# Designing a nanobody against a bacterial nuclear transport factor 2 family protein

How does a binder grip a surface that offers few large side chains? The site on this bacterial nuclear transport factor 2 family protein includes a loop rich in alanine and glycine, flanked by a helix and by strands bearing nonpolar groups. A partner must cover the greasy patches while satisfying any polar backbone it buries.

Target sequence: MNKTLIRKFVDDVLVGKNRAALESYYNGDQYIQHNPLFSDGVSSLKQALTAAGQGASFGYDQVHMVLGEGNFVLVVSELKSPKGTSAAVYDLFRVENGKIAEHWDVVQEIPAKTEWKNTNGKF

Starting nanobody (VHH): QVQLVESGGGLVQAGGSLRLSCAASGFTVRRDNMAWYRQAPGKEREWVAAIFWISFFTKYADSVKGRFTISRDNAKNTVYLQMNSLKPEDTAVYYCYVYIDGDYWGQGTQVTVSA

Predicted structure:
């Protein structure tokens, strides 16, 4: 149930299929954010997701894994740049009463393939 | 109050380079997605490049890929557009853009590329 909720949220909001649904996943501004670049509350998330004009918007390119344990859900996603570089994005969510209550993330740029010592990649 | 002030435009020969600056005030460029647009005479304003709150994540229009680079200096609260290998087709007024609680545009800076 928590994994299904978070997968739908990621598709709607972070991949960007239906951003109008954003506030339905939260209990108002009762949302604790651990990314130090943003304030608590859904209003700060809305700013982070706002498109940079007509030609571009922020959005994940692929969700690779969704893992759940109790009230926590981890989502592992890929974010590609036009220059061919990618990032791995790990989003950890805490769900409370069917709403997203808390969020942590790690974003790491993936090194160029010529630097890799294995062939497995980040996913 | 949100303000965007572009500078660095001018006249340059084809093949040359210019760097545009967009000085921002009333918000922090680090947290906001920002873009450059341009408008040539008789044409609609078109998107050129974007930079996102994830600092390495940038996007470009196909017509400028490999020639233009958008970047950000958080200490100066400024976004840049480095334009290399300029072509006459790049001649336009260039605008800096951000959306916060509405659309905000700079005044524009003219770039003219002579053959």

Residues are numbered sequentially along each chain, without an antibody numbering scheme. All structures and binding outcomes here are computed estimates, and none has been measured. Each design applies swaps to the baseline, the best design so far, and is compared with it.

## K59W + Y97T

Binder Lys59, in CDR2, rests on target Ala56 and hydrogen-bonds to the backbone of target Ser57. Binder Tyr97, in CDR3, lies against target Ala52 and Gly53. The design is inferior by the score. It cannot be placed reliably on the target, so neither swap can be singled out.

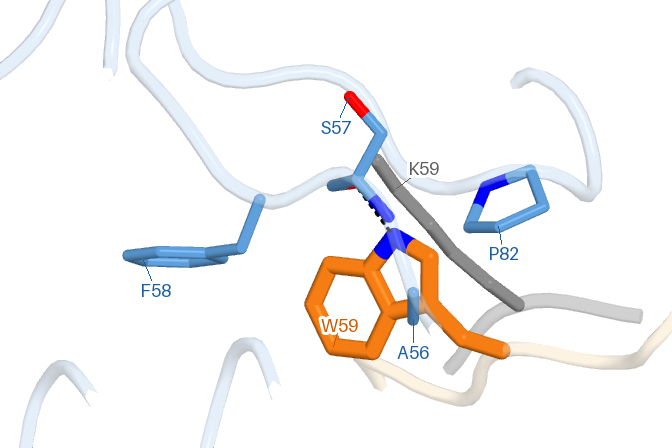
K59W near target Ala56, Ser57 and Phe58, with the old side chain gray, the new one orange and target residues blue. These views use one predicted model apiece and draw its polar contacts as dashes; the text follows the consensus of the predictions, so the two can differ.

## Y97G

This swap removes the binder ring that covers target Ala52 and Gly53. By the score, the design is superior and becomes the baseline. Gly97 only grazes Ala52, and binder Ala35 loses its packing there, but binder Asn33 gains contact with target Thr50 and Ala51 and a hydrogen bond to the Gln47 backbone. Removing bulk may let the target loop settle closer to CDR1.

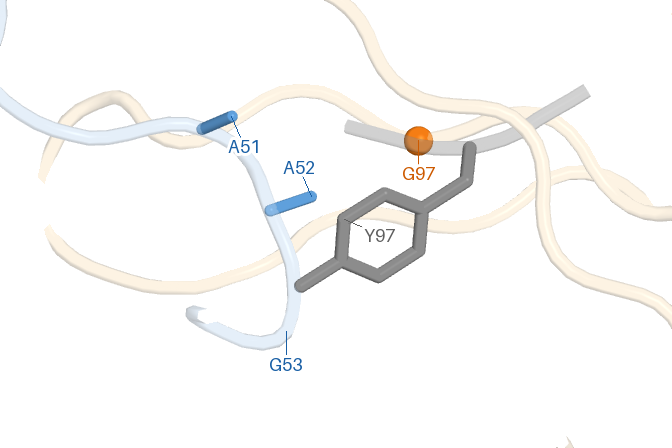
Y97G beside target Ala51, Ala52 and Gly53.

## R31S + D32S + F56I

In the binder's CDR1, Arg31 contacts target Leu37 and Asp32 hydrogen-bonds to target Gln47. Binder Phe56 lies on target Thr85, Ser86, Ala87 and Glu109. The combination scores as superior, and all three swaps carry forward.

Ser31 keeps Leu37, which binder Arg30 now also reaches, while Ser32 scarcely meets Gln47. Ile56 keeps Ser86, Ala87 and Glu109. Smaller side chains may fit these edges more easily, though the credit cannot be divided.

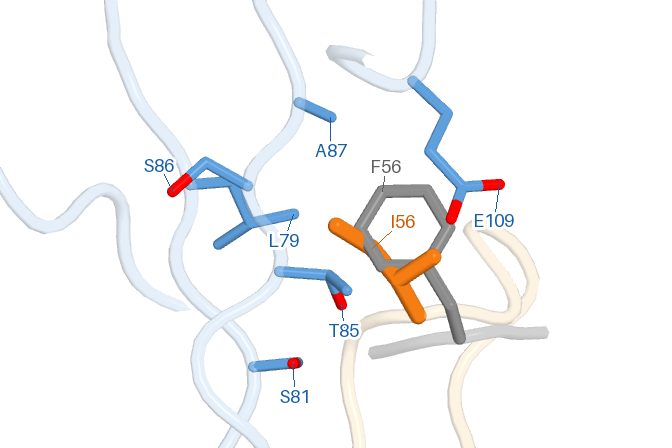
F56I among target Thr85, Ser86, Ala87 and Glu109.

## I54S + I100D

Binder Ile54 sits against target Phe58, Leu79 and Val107, and binder Ile100 brushes target Gln47. The result is far inferior by the score, with no dependable binding geometry. Serine would leave a nonpolar cluster poorly covered, a plausible cost, although Asp100 may contribute.

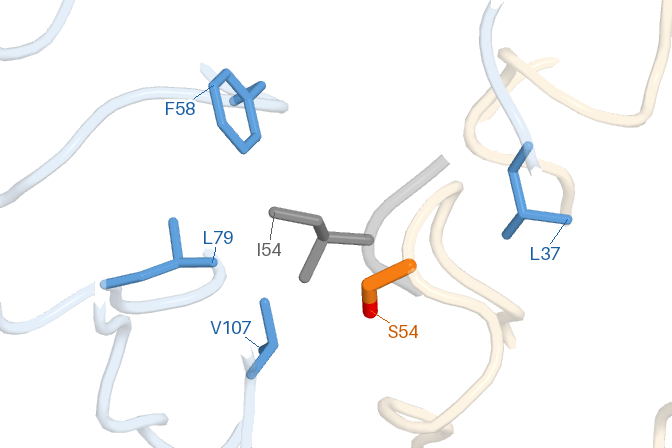
I54S with target Phe58, Leu79 and Val107.

## N33L + W53P

Binder Asn33 hydrogen-bonds to the backbone of target Gln47, Ala48 and Thr50, and contacts Thr50 and Ala51. Binder Trp53 covers target Leu37, Phe38 and Ala48, also bonding to the Ala48 backbone. The score rates this design far inferior, and its placement is uncertain. Proline removes a broad aromatic surface and constrains CDR2, which could suffice whatever Leu33 does.

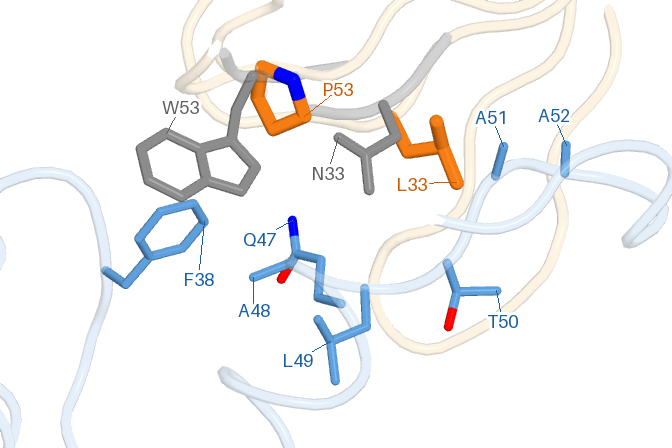
N33L + W53P, laid onto the baseline pose, near target Phe38, Gln47, Ala48 and Thr50.

## S31M + A35F + K59H

Binder Ser31 touches target Leu37, binder Ala35 lies at the fringe of target Ala52, and binder Lys59 meets target Ala56 and the Ser57 backbone. Together the swaps are far inferior by the score. No trustworthy complex emerges. Phe35 might crowd the target loop, but the other swaps remain suspects.

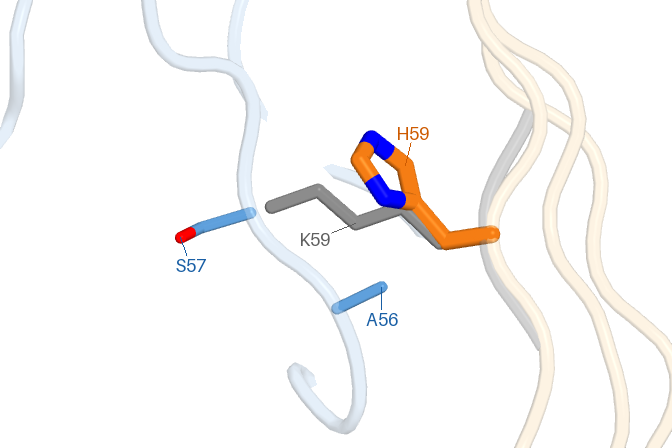
K59H, laid onto the baseline pose, beside target Ala56 and Ser57.

## Y99P

Binder Tyr99, in CDR3, leans on target Gln47 and Thr50. This single swap yields a far inferior score and no reliable pose. The loss could reflect the missing ring, proline's restriction of the backbone, or both.

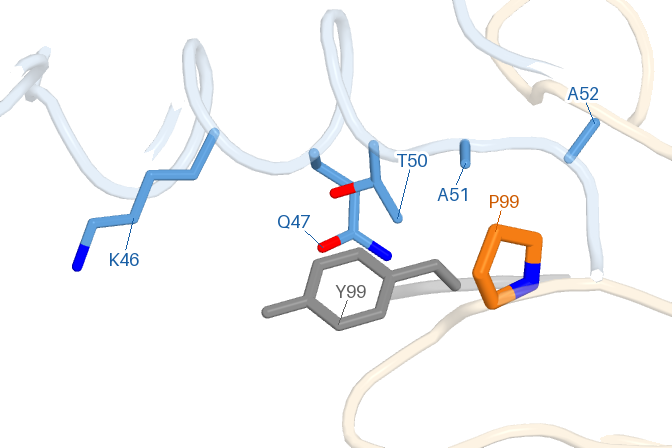
Y99P near target Lys46, Gln47 and Thr50.

## I54L + D103H

Binder Ile54 contacts target Phe58, Leu79 and Val107. Binder Asp103, in CDR3, rests on target Ala52 and hydrogen-bonds to the Gly53 backbone. By the score the pair is far inferior, and the model finds no convincing arrangement. Leucine is as nonpolar as isoleucine, so either shape matters at 54, or histidine cannot replace aspartate at 103, or both.

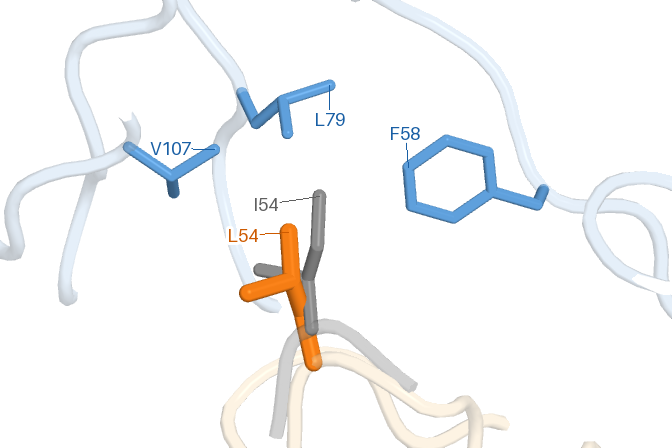
I54L with target Phe58, Leu79 and Val107.

## S32G

Binder Ser32 makes only glancing contact with target Gln47. The score is essentially unchanged, and the baseline keeps serine. Gly32 has no persistent target contact, suggesting that the serine side chain contributes little.

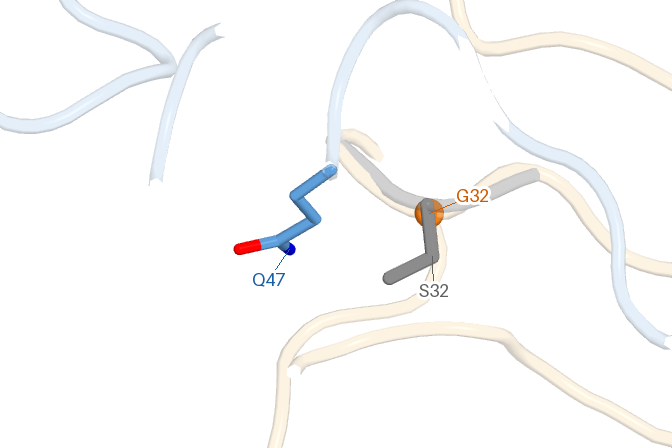
S32G beside target Gln47.

## S31Y

Binder Ser31 lies against target Leu37. With tyrosine there, the design is inferior by the score. Tyr31 still touches Leu37, but binder Arg30 loses that residue and binder Tyr60 loses target Pro82. The larger ring seems to displace other contacts without adding a partner.

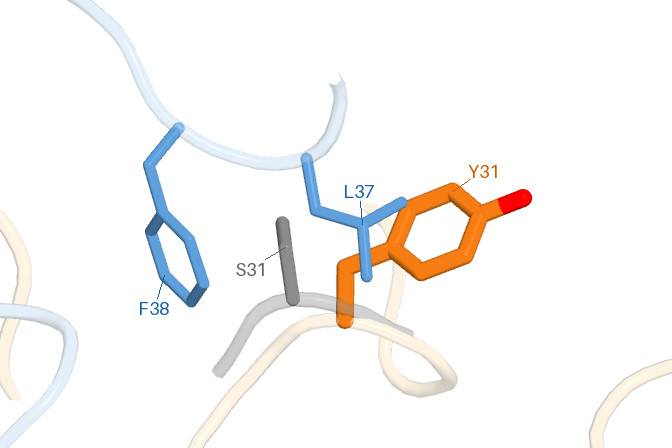
S31Y near target Leu37 and Phe38.

## W53T + I54L + D103E

Binder Trp53 spans target Leu37, Phe38 and Ala48, binder Ile54 meets target Phe58, Leu79 and Val107, and binder Asp103 holds target Ala52 and the Gly53 backbone. The design scores as far inferior and has no credible pose. Threonine cannot match tryptophan's area, and glutamate puts its charge farther out than aspartate does. These, or the reshaping at 54, could be responsible.

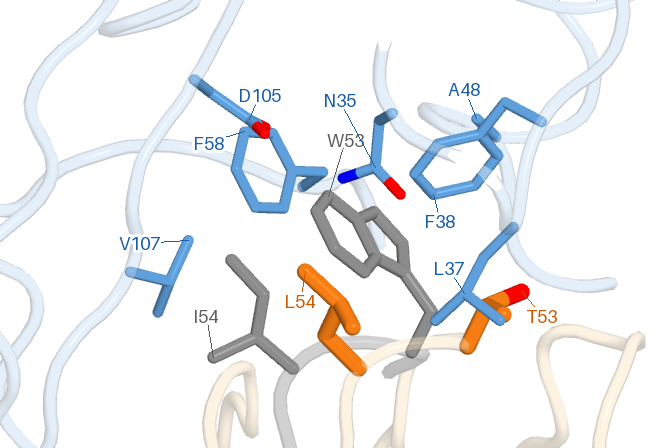
W53T + I54L near target Leu37, Phe38, Ala48, Phe58 and Val107.

## Y99D

Aspartate replaces the binder ring that rests on target Gln47 and Thr50. The outcome is far inferior by the score, and the position on the target is unresolved. Aspartate lacks proline's backbone constraint yet fares similarly, so the lost tyrosine side chain is the likeliest common cause.

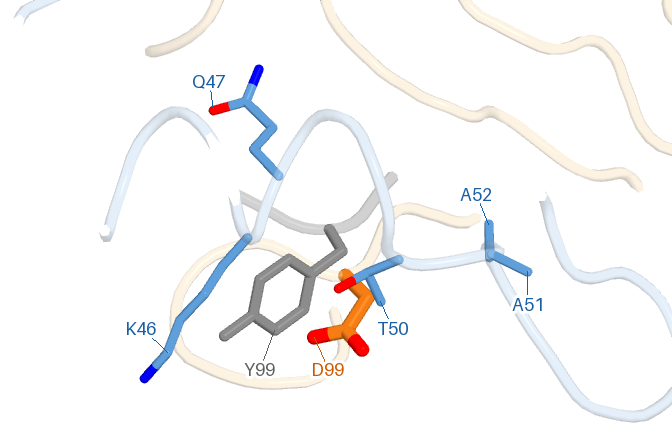
Y99D near target Lys46, Gln47 and Thr50.

## I54F + D103Q

Binder Ile54 fits against target Phe58, Leu79 and Val107, while binder Asp103 engages target Ala52 and Gly53. The score marks this pair as far inferior, with no well-defined complex. Phenylalanine may overfill the space, and glutamine changes both length and charge. Neither position has been varied alone, so their effects stay entangled.

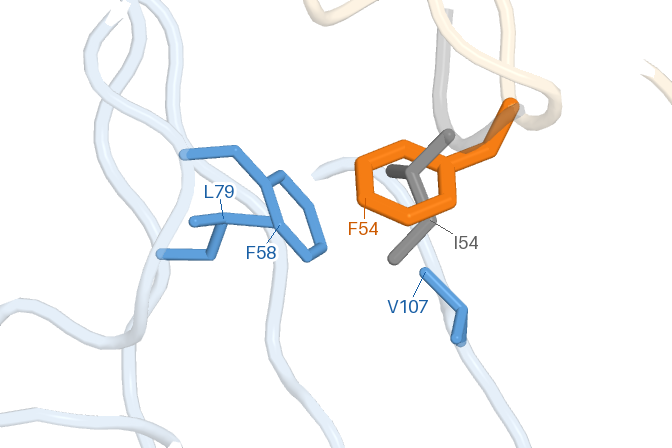
I54F with target Phe58, Leu79 and Val107.

## S31Y + I56F

Binder Ser31 contacts target Leu37, and binder Ile56 contacts target Ser86, Ala87 and Glu109. This design is inferior by the score.

Tyr31 keeps Leu37, while Phe56 loses Ser86. Binder Phe57 gains target Lys80 and Ser81, and binder Tyr99 gains Lys46, but binder Arg30, Ile54 and Lys59 lose Leu37, Leu79 and Ala56, respectively. Because S31Y is inferior alone, the decline cannot be pinned on Phe56.

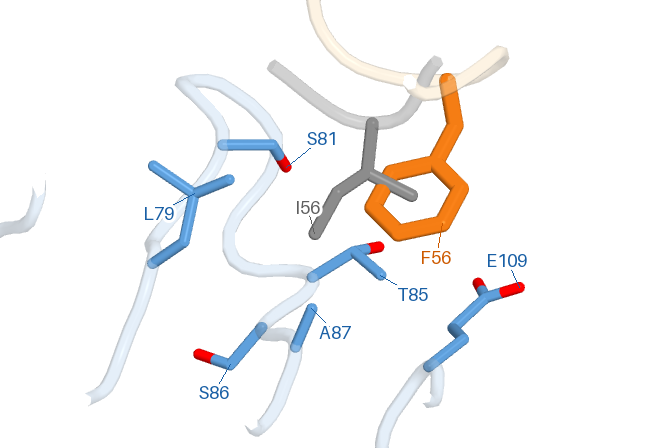
I56F among target Ser86, Ala87 and Glu109.

## F52L

Binder Phe52, in CDR2, stretches across target Ala51, Ala56, Ser57 and Phe58. Leucine gives an inferior score. Of those partners it keeps only Phe58, and binder Ile54 loses target Leu79, while the hydrogen bond from binder Tyr37 shifts from the target's Gly53 backbone to Gln54. The flat ring probably supports this loop better than a smaller, branched chain.

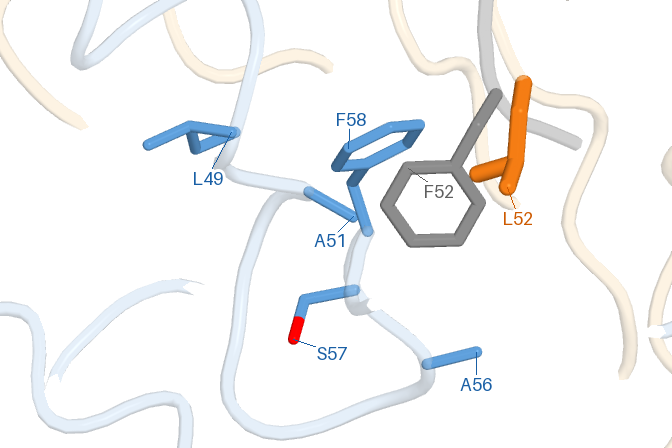
F52L near target Ala51, Ala56, Ser57 and Phe58.

## N33I + F57M

Binder Asn33 bonds to the backbone of target Gln47, Ala48 and Thr50 and touches Thr50 and Ala51. Binder Phe57 lies on target Phe58, Gly59 and Leu79. By the score the design is superior, and both swaps enter the baseline.

Ile33 gives up the hydrogen bonds and nestles against target Leu49, Thr50 and Ala51. Met57 retains Phe58 and Leu79, and binder Trp53 trades target Leu37 for Phe58. Better nonpolar fit may outweigh the lost bonds, though neither swap is isolated. The result also suggests that proline was the larger problem in N33L + W53P, but leucine and isoleucine need not behave alike.

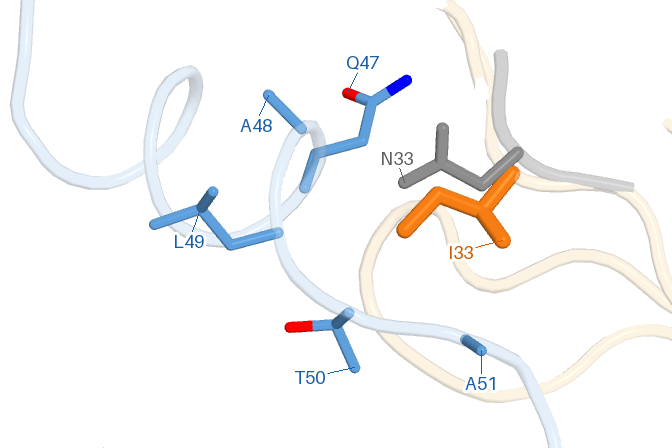
N33I beside target Ala48, Leu49, Thr50 and Ala51.

## The resulting nanobody

The best design overall carries R31S + D32S + N33I + F56I + F57M + Y97G. It is far superior to the start by the score, and its interface is predicted with confidence.

Final sequence: QVQLVESGGGLVQAGGSLRLSCAASGFTVRSSIMAWYRQAPGKEREWVAAIFWISIMTKYADSVKGRFTISRDNAKNTVYLQMNSLKPEDTAVYYCGVYIDGDYWGQGTQVTVSA

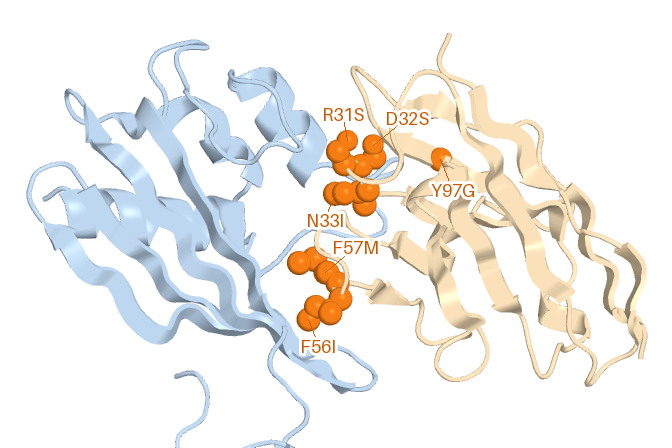
The whole final complex, with the target pale blue, the binder pale orange and side chains that differ from the start as orange spheres.

## What this target wants from a binder

The predictions favor a nonpolar CDR2 gathered around target Phe58. Aromatic Phe52 supports the loop, Trp53 reaches target Phe38 and Ala48, and Ile54 meets target Leu79 and Val107. Binder Ile56 and Met57 extend this cover over the strands. Of these, only position 52 is tested alone.

Along the target's helix and small-residue loop, the predictions favor tyrosine at binder 99 and glycine in place of tyrosine at 97, with isoleucine at 33 supported as part of a pair. Polar groups still have work to do: binder Tyr37 bonds to the backbone from target Ala52 to Gly55, binder Asp103 to that of Gly53, and binder Lys59 to that of Ser57. Binder position 32 accepts serine or glycine.

The changes to avoid, on the clearest computed evidence, are replacing binder Tyr99 with proline or aspartate, shrinking Phe52 to leucine and enlarging Ser31 to tyrosine. Swaps at binder 35, 53, 54, 59, 100 and 103 also warrant caution, although they lower predicted binding only in combinations that leave the cause open.